# Nanobody variants against the archaeal UPF0147 protein DRO07_01565

Target sequence: MDEKIKKELKEALEIMQEIIDDRAVPRNIRKVVSDALEKINKGKPTTVDCSMAIYLLDDISNDINMPAYTRTSIWTAISRLESVKEHIKELE

Starting nanobody (VHH) sequence: EVQLVESGGGVVQPGGSLRLSCAASEFTLSLWSMAWYRQAAGIERELIASIEIFGETKYVDSVKGRFTISRDNSENTMYLQMNSLRAEDTGLYYCARLRITSGTALYWGQGTLVTVSS

Computed backbone of the complex, before any changes:
């Protein structure tokens, strides 16, 4: 895996892992973030994998029960995943 | 709560083999970087083997070629296969869950004792 893609992917995964471990975040939100993480936590994620993860995160990003700092974290993770997706396409 | 439970320690002769298990609960083990540490009497815990979230493994020189870290996602369990054991391998063996970017250990198991003696 390309080093730039690997670095950006690790950053997104760490953000999502922090949300999953945060007990102040409602369980339904933590579950969706875990599902999104599973789409991309593989040795060679595709642009489809990234798009699926982004879709899941975007779908919950407006949940009113989410702490404001968590919403910010979700947007940051989406931003990192968009960058990962673009870099994967550049290598095609 | 995150829990790690080690098992498989015991007494073995030099040259023997053991397989340690680390069962995880309250998290999916394959989504995290994991490691084995060991602690001999009077010495600090030392990292001996790790497996990153993308499957890359690393070993300290003293165990390279003798120990193999692996995991089984269906059982949510990490393993350490220890072959060609030596007296200096005696100690408490701990599994740990690591931060993805820094590799810092955040959660520890209770440890399982391995004794290598003739």
């Amino acid at each position: 895996m390309d080093e730039k893609i690997k670095k950006e992917l690790k950053e997104a995964l760490e953000i999502m892992q922090e949300i999953i471990d945060d007990r102040a975040v409602p369980r339904n939100i933590r579950k969706v973030v875990s599902d999104a993480l599973e789409k991309i936590n593989k040795g060679k994620p595709t642009t489809v994998d990234c798009s699926m993860a982004i879709y899941l995160l975007d779908d919950i990003s407006n949940d009113i029960n989410m702490p404001a700092y968590t919403r910010t974290s979700i947007w940051t993770a989406i931003s990192r995943l968009e960058s990962v997706k673009e870099h994967i396409k550049e290598l095609e | 709560e995150v829990q790690l439970v080690e098992s498989g320690g015991g007494v073995v002769q030099p040259g023997g083999s053991l397989r340690l298990s680390c069962a995880a609960s309250e998290f999916t083990l394959s989504l995290w970087s994991m490691a084995w540490y060991r602690q001999a009497a009077g010495i600090e815990r030392e990292l001996i083997a790790s497996i990153e979230i993308f499957g890359e493994t690393k070993y300290v020189d003293s165990v390279k070629g003798r120990f193999t870290i692996s995991r089984d996602n269906s059982e949510n369990t990490m393993y350490l296969q220890m072959n060609s054991l030596r007296a200096e391998d005696t100690g408490l063996y701990y599994c740990a869950r690591l931060r993805i970017t820094s590799g810092t250990a955040l959660y520890w198991g209770q440890g399982t004792l391995v004794t290598v003696s003739s």

The site on DRO07_01565 was mostly helical, spanning Lys6 to Asp21 and Ser34 to Ile40, together with loop residues Met1, Arg23 and Asn41 to Gly43. It mixed charged and polar side chains with hydrophobic ones such as Leu13 and Leu37.

All structures and outcomes were computed, not measured. Each variant was made from and compared with the template, the best design up to that point. Numbering is sequential along each chain rather than by an antibody scheme, and all changes were in the binder.

## 1. Trp32→Tyr

Trp32→Tyr in CDR1 ranked better than the start and became the template. The start had no reliable pose, whereas Tyr32 now rested against target Gln17. A smaller ring may have suited this polar surface, although there were no earlier contacts to compare.

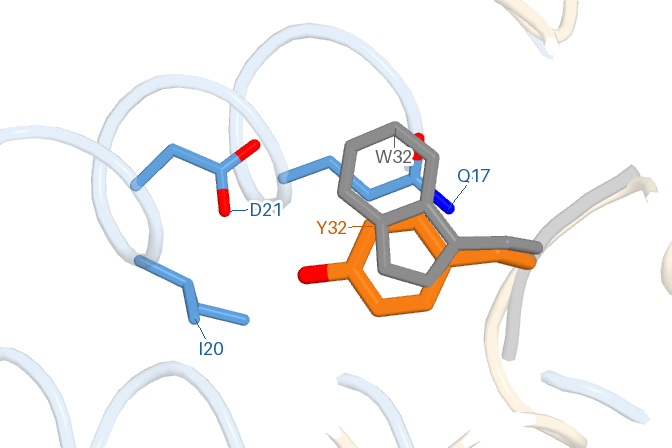
Trp32→Tyr near target Gln17, Ile20 and Asp21, with the old side chain gray, the new one orange and target residues blue. Dashes in these pictures mark polar contacts in a single prediction; the description keeps to bonds found in a majority of the models.

## 2. Ile100→Leu + Thr101→Asn

The CDR3 pair Ile100→Leu + Thr101→Asn scored below the template and was dropped. Ile100 had lain against target Lys10, Leu13, Glu14 and Gln17, while Thr101 hydrogen-bonded to Glu14. The variant could not be placed reliably, and the effects of the two changes could not be separated.

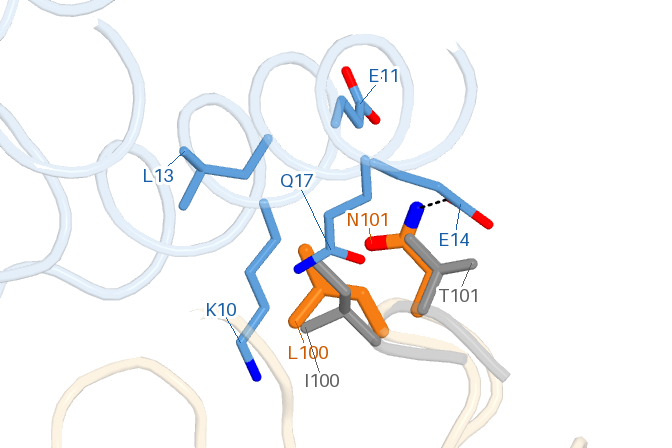
Ile100→Leu + Thr101→Asn with target Lys10, Leu13, Glu14 and Gln17.

## 3. Ile100→Val

Ile100→Val ranked far better and was carried forward. Valine, one carbon smaller, still touched target Lys10 and Glu14 but no longer Leu13 or Gln17. Elsewhere, binder Glu26 gained a backbone hydrogen bond to target Arg23, Tyr32 a hydrogen bond to target Asp21, and Arg99 contact with target Glu14. Less bulk may have let the loops settle more favorably.

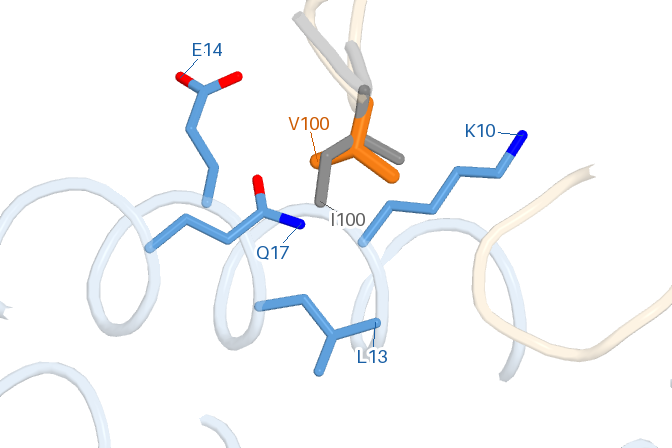
Ile100→Val with target Lys10, Leu13, Glu14 and Gln17.

## 4. Ile53→Arg

Predicted binding was greatly reduced by Ile53→Arg in CDR2, so isoleucine stayed. It had nestled against target Leu13, Leu37 and Asn41, and the variant had no dependable pose. A long, charged side chain probably matched this largely hydrophobic patch poorly.

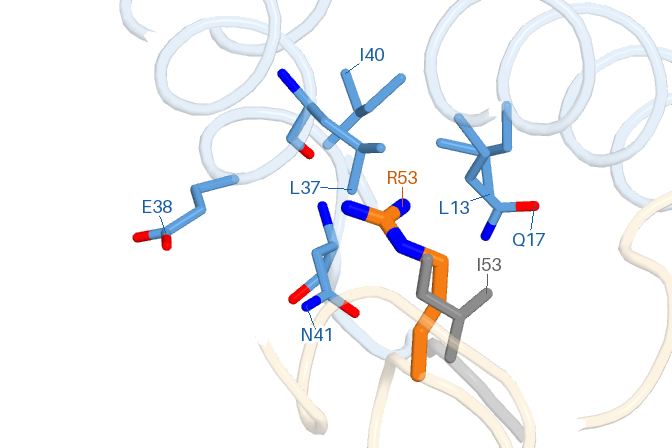
Ile53→Arg laid onto the template's pose, near target Leu13, Leu37 and Asn41.

## 5. Thr101→Leu

Thr101→Leu ranked worse and was not kept. Leucine touched target Glu11 as well as Lys10 and Glu14, but a backbone hydrogen bond replaced threonine's side-chain bond to Glu14. Binder Glu26 also lost its backbone bond to target Arg23, and Arg99 its contact with target Glu14. The hydroxyl seemed more useful than added hydrophobic surface beside these acidic residues.

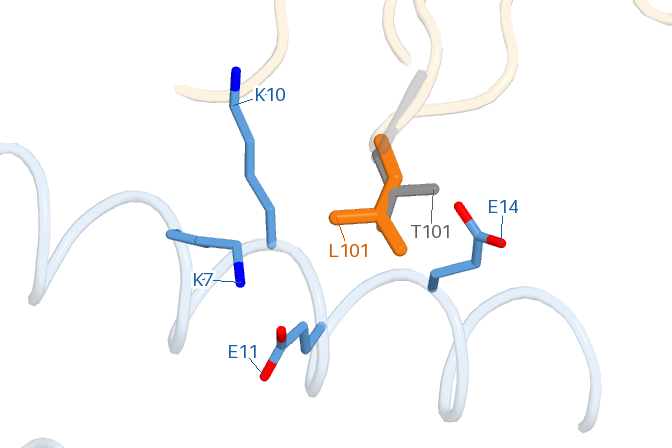
Thr101→Leu with target Lys7, Lys10, Glu11 and Glu14.

## 6. Glu26→Trp + Arg97→Asn

With Glu26→Trp + Arg97→Asn, the variant scored far below the template and was discarded. Glu26 in CDR1 had formed a salt bridge with target Arg23, as had Arg97 in CDR3 with target Asp21. Removing both charges plausibly explained the lack of a reliable pose, though each change's share was unknown.

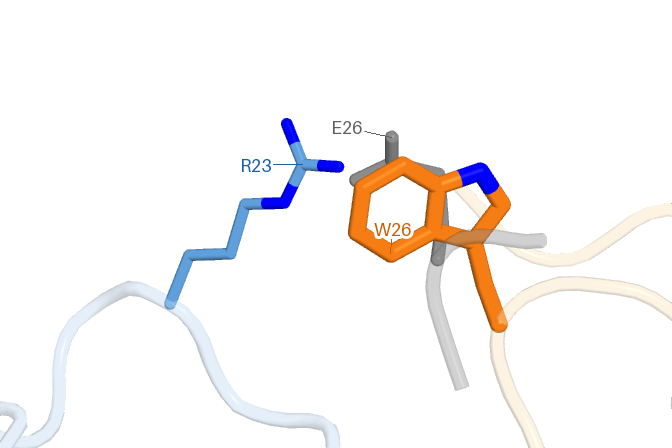
Glu26→Trp beside target Arg23.

## 7. Tyr32→Leu + Arg97→Tyr

Tyr32→Leu + Arg97→Tyr ranked far worse, leaving the template as it was. Both original residues had engaged target Asp21. In a shifted pose, Leu32 instead met target Gln17 and Leu37, and Tyr97 hydrogen-bonded to Gln17. New contacts appeared at binder Ile53, Phe54 and Leu98, while Glu26 and Leu31 lost backbone hydrogen bonds. Target Asp21 may have helped hold the original orientation.

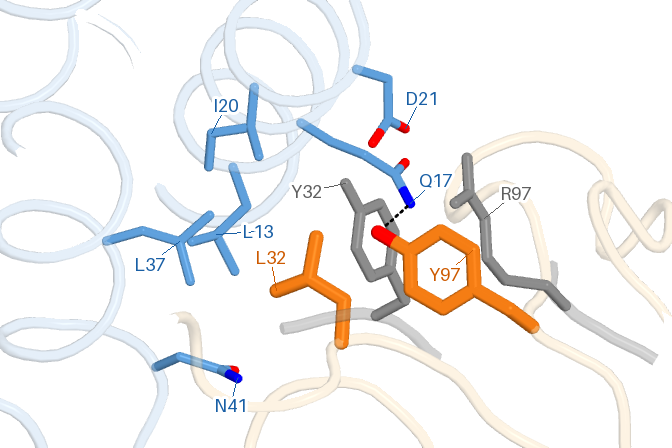
Tyr32→Leu + Arg97→Tyr with target Gln17, Asp21 and Leu37.

## 8. Ser30→Asn + Leu31→Tyr

Ser30→Asn + Leu31→Tyr in CDR1 sharply reduced predicted binding and was set aside. Ser30 had made a backbone hydrogen bond to target Asn41, and Leu31 one to target Gln17 while leaning on Leu37 and Glu38. No trustworthy pose remained. Tyrosine may have crowded the helix, but neither change was tested alone.

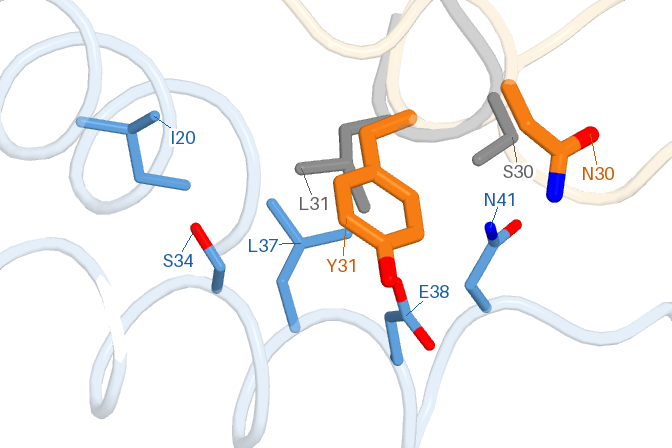
Ser30→Asn + Leu31→Tyr laid onto the template's pose, near target Leu37, Glu38 and Asn41.

## 9. Ser30→Arg

Ser30→Arg left predicted binding about unchanged, and the template kept serine. Arginine preserved the backbone hydrogen bond to target Asn41 and added a salt bridge with target Glu38. The cost of ordering and partly desolvating a flexible, charged side chain may have offset that attraction.

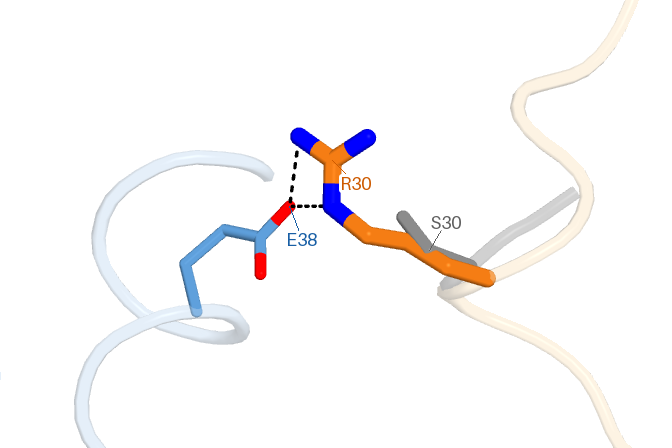
Ser30→Arg beside target Glu38.

## 10. Phe54→Asp + Thr101→Arg

Phe54→Asp + Thr101→Arg scored far below the template and was dropped. Phe54 in CDR2 had contacted target Met1, Lys10 and Lys42, with a main-chain hydrogen bond to Gly43, while Thr101 bonded to target Glu14. The variant's pose was uncertain. Losing the aromatic ring, placing arginine near target Lys10, or both could have been responsible.

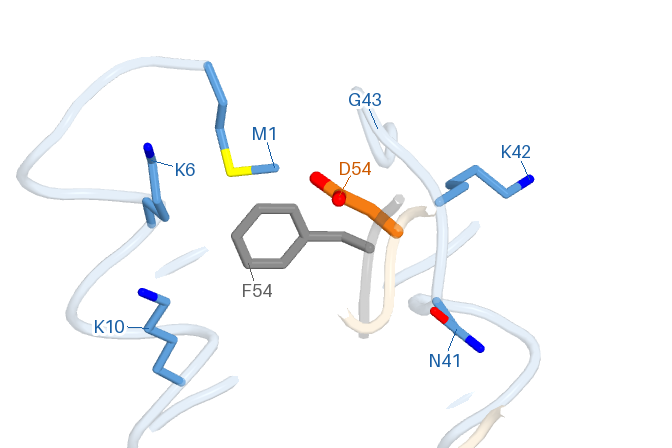
Phe54→Asp laid onto the template's pose, near target Met1, Lys10, Lys42 and Gly43.

## 11. Val100→Tyr

Val100→Tyr ranked far worse and was not adopted. Valine had fitted against target Lys10 and Glu14, whereas tyrosine gave no convincing placement. Together with valine's advantage over isoleucine, this suggested little room for rigid bulk.

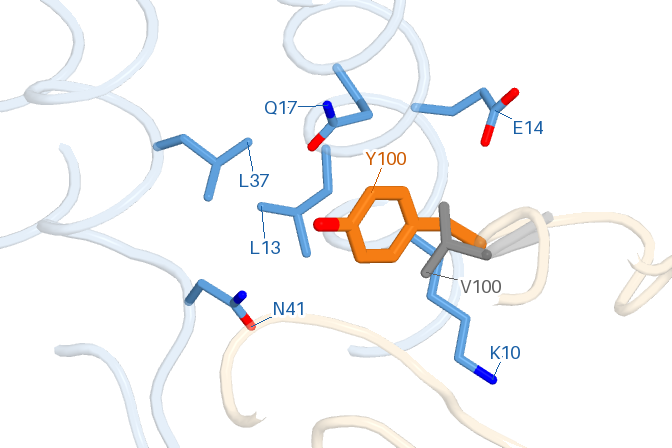
Val100→Tyr with target Lys10, Leu13, Glu14 and Gln17.

## 12. Glu56→Leu

Predicted binding fell steeply with Glu56→Leu in CDR2, so glutamate remained. Its carboxylate had paired with target Lys6, which leucine could not do, and the variant lacked a reliable pose. That salt bridge appeared to anchor this end of the interface.

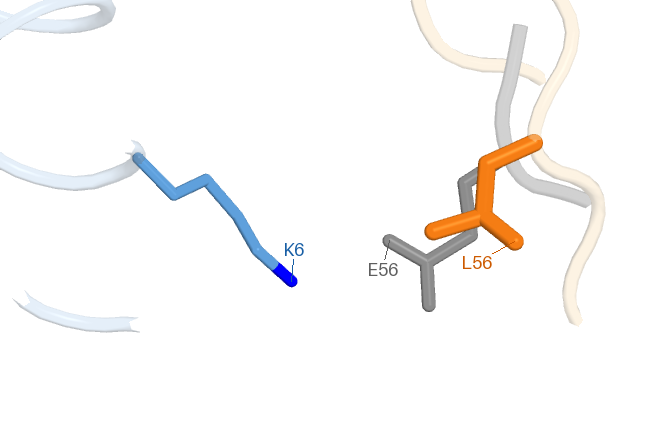
Glu56→Leu laid onto the template's pose, beside target Lys6.

## 13. Glu26→Gly

Glu26→Gly scored below the template and was not retained. Glutamate had held target Arg23 through a salt bridge and a backbone hydrogen bond, while glycine only grazed it. The loss of those interactions probably accounted for the decline.

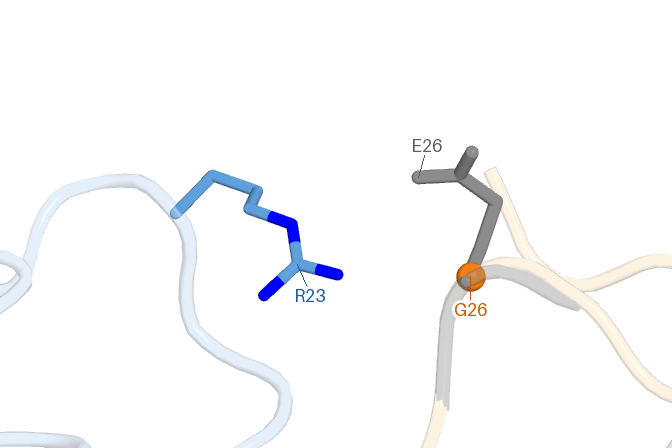
Glu26→Gly beside target Arg23.

## 14. Tyr32→Phe + Glu52→Asp

Tyr32→Phe + Glu52→Asp ranked far worse and was discarded. Phenylalanine lacked the hydroxyl with which Tyr32 had bonded to target Asp21, whereas Glu52 in CDR2 had only brushed target Lys10. The variant could not be positioned with confidence. The missing hydroxyl was a plausible cause, but the shorter acid could also have contributed.

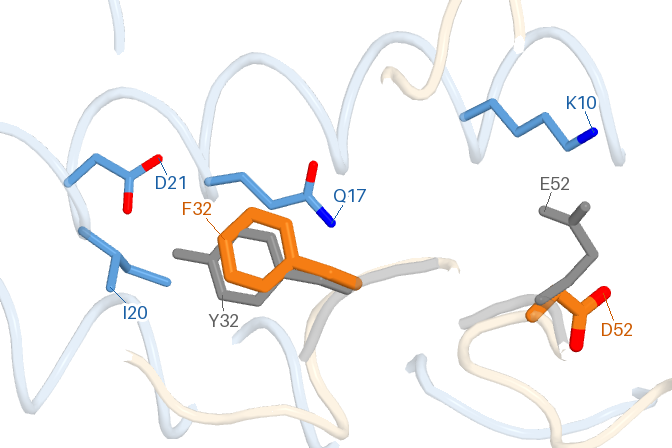
Tyr32→Phe + Glu52→Asp laid onto the template's pose, near target Lys10, Gln17 and Asp21.

## 15. Val100→Glu

Val100→Glu improved predicted binding and entered the template. Valine had simply rested on target Lys10 and Glu14. Glutamate lay against Lys10 and Gln17, hydrogen-bonded to Gln17 and made a backbone bond to Glu14. Binder Glu52 gained salt bridges with target Lys6 and Lys10, although binder Lys58 approached the like-charged Lys6 and Thr101 lost contact with Lys10. A flexible, polar side chain apparently found partners here that bulky hydrophobic ones could not use.

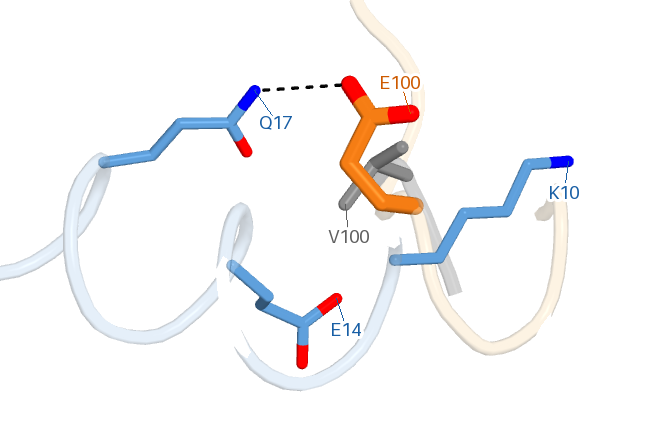
Val100→Glu with target Lys10, Glu14 and Gln17.

## 16. Glu26→Gly

On the new template, Glu26→Gly ranked about the same, and glutamate was retained. Glycine made no steady contact, giving up the salt bridge with target Arg23. In this template Glu26 had no backbone hydrogen bond to lose, which, along with the added contacts elsewhere, may explain the difference from variant 13.

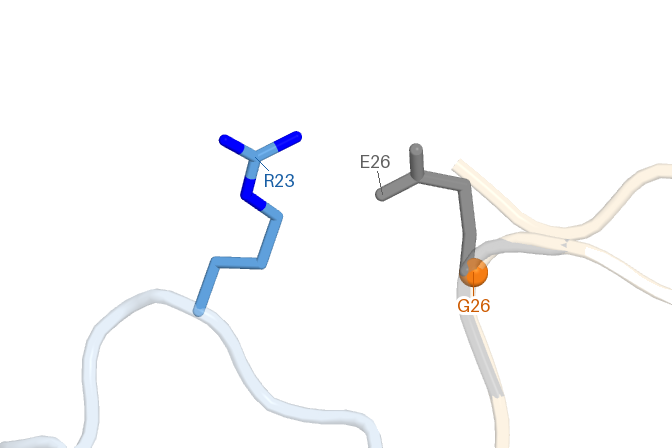
Glu26→Gly with target Arg23.

## 17. Ser30→Arg + Thr57→Leu

Ser30→Arg + Thr57→Leu scored above the template, and both changes were kept. Arg30 again added a salt bridge with target Glu38 and preserved the backbone bond to Asn41. Position 57 in CDR2 had no steady target contact before or after. Binder Phe54 gained contact with target Lys6, while Glu52 lost its bridge to that lysine. Arg30 alone had been neutral on an earlier template and Leu57 was never isolated, so the source of the gain remained unclear.

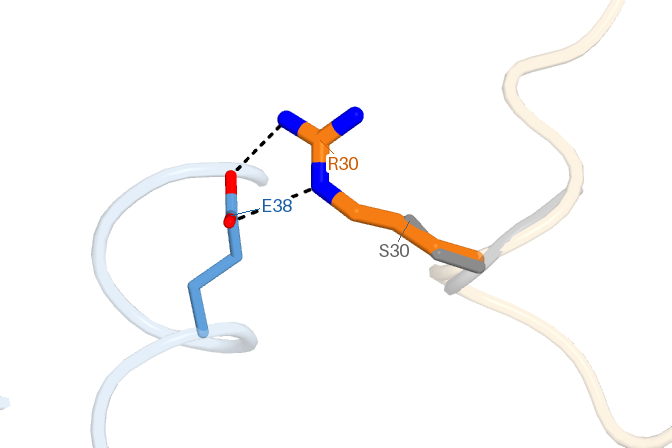
Ser30→Arg with target Glu38.

## 18. Arg97→Phe

Arg97→Phe ranked far worse and was rejected. Phenylalanine could not replace the salt bridge with target Asp21, and no dependable pose emerged. This single change pointed to a need for the positive charge, consistent with the large losses in variants 6 and 7.

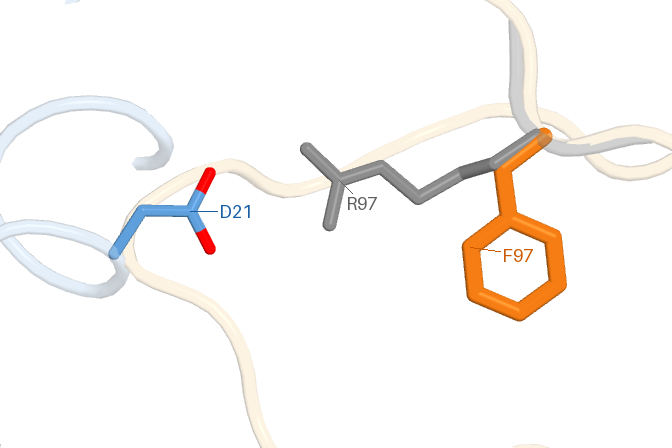
Arg97→Phe laid onto the template's pose, beside target Asp21.

## The best design

Variant 17 was the best overall, ranking far above the start with a confidently predicted interface. It carried Ser30→Arg + Trp32→Tyr + Thr57→Leu + Ile100→Glu, the last by way of valine.

Final sequence: EVQLVESGGGVVQPGGSLRLSCAASEFTLRLYSMAWYRQAAGIERELIASIEIFGELKYVDSVKGRFTISRDNSENTMYLQMNSLRAEDTGLYYCARLRETSGTALYWGQGTLVTVSS

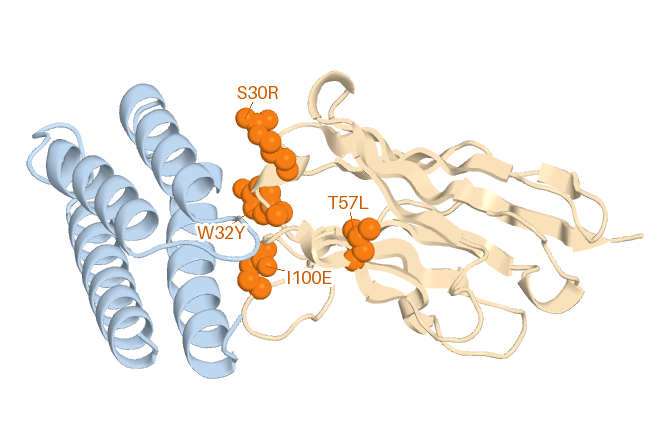
The final complex, with the target pale blue, the binder pale orange and side chains that differ from the start as orange spheres.

## What this target wants from a binder

The predictions favored complementary charges around a hydrophobic contact. Single changes gave the clearest support to binder Arg97 opposite target Asp21, Glu56 opposite target Lys6, and nonpolar Ile53 against target Leu13. Binder Phe54 and Leu31 also packed against the target in the model, but were changed only in pairs.

Along target Glu14, Gln17 and Asp21, the predictions preferred hydrogen-bonding side chains on the binder: tyrosine at 32, threonine at 101 and glutamate at 100, where compact valine was next best. Salt bridges were not equally valuable. The benefit of binder Glu26 depended on the template, and Arg30 gave no clear gain by itself.

The changes to avoid, by these predictions, were removing the charge at binder position 56 or 97, putting arginine at 53, placing a large ring at 100, and exchanging the hydroxyl at 101 for hydrophobic bulk.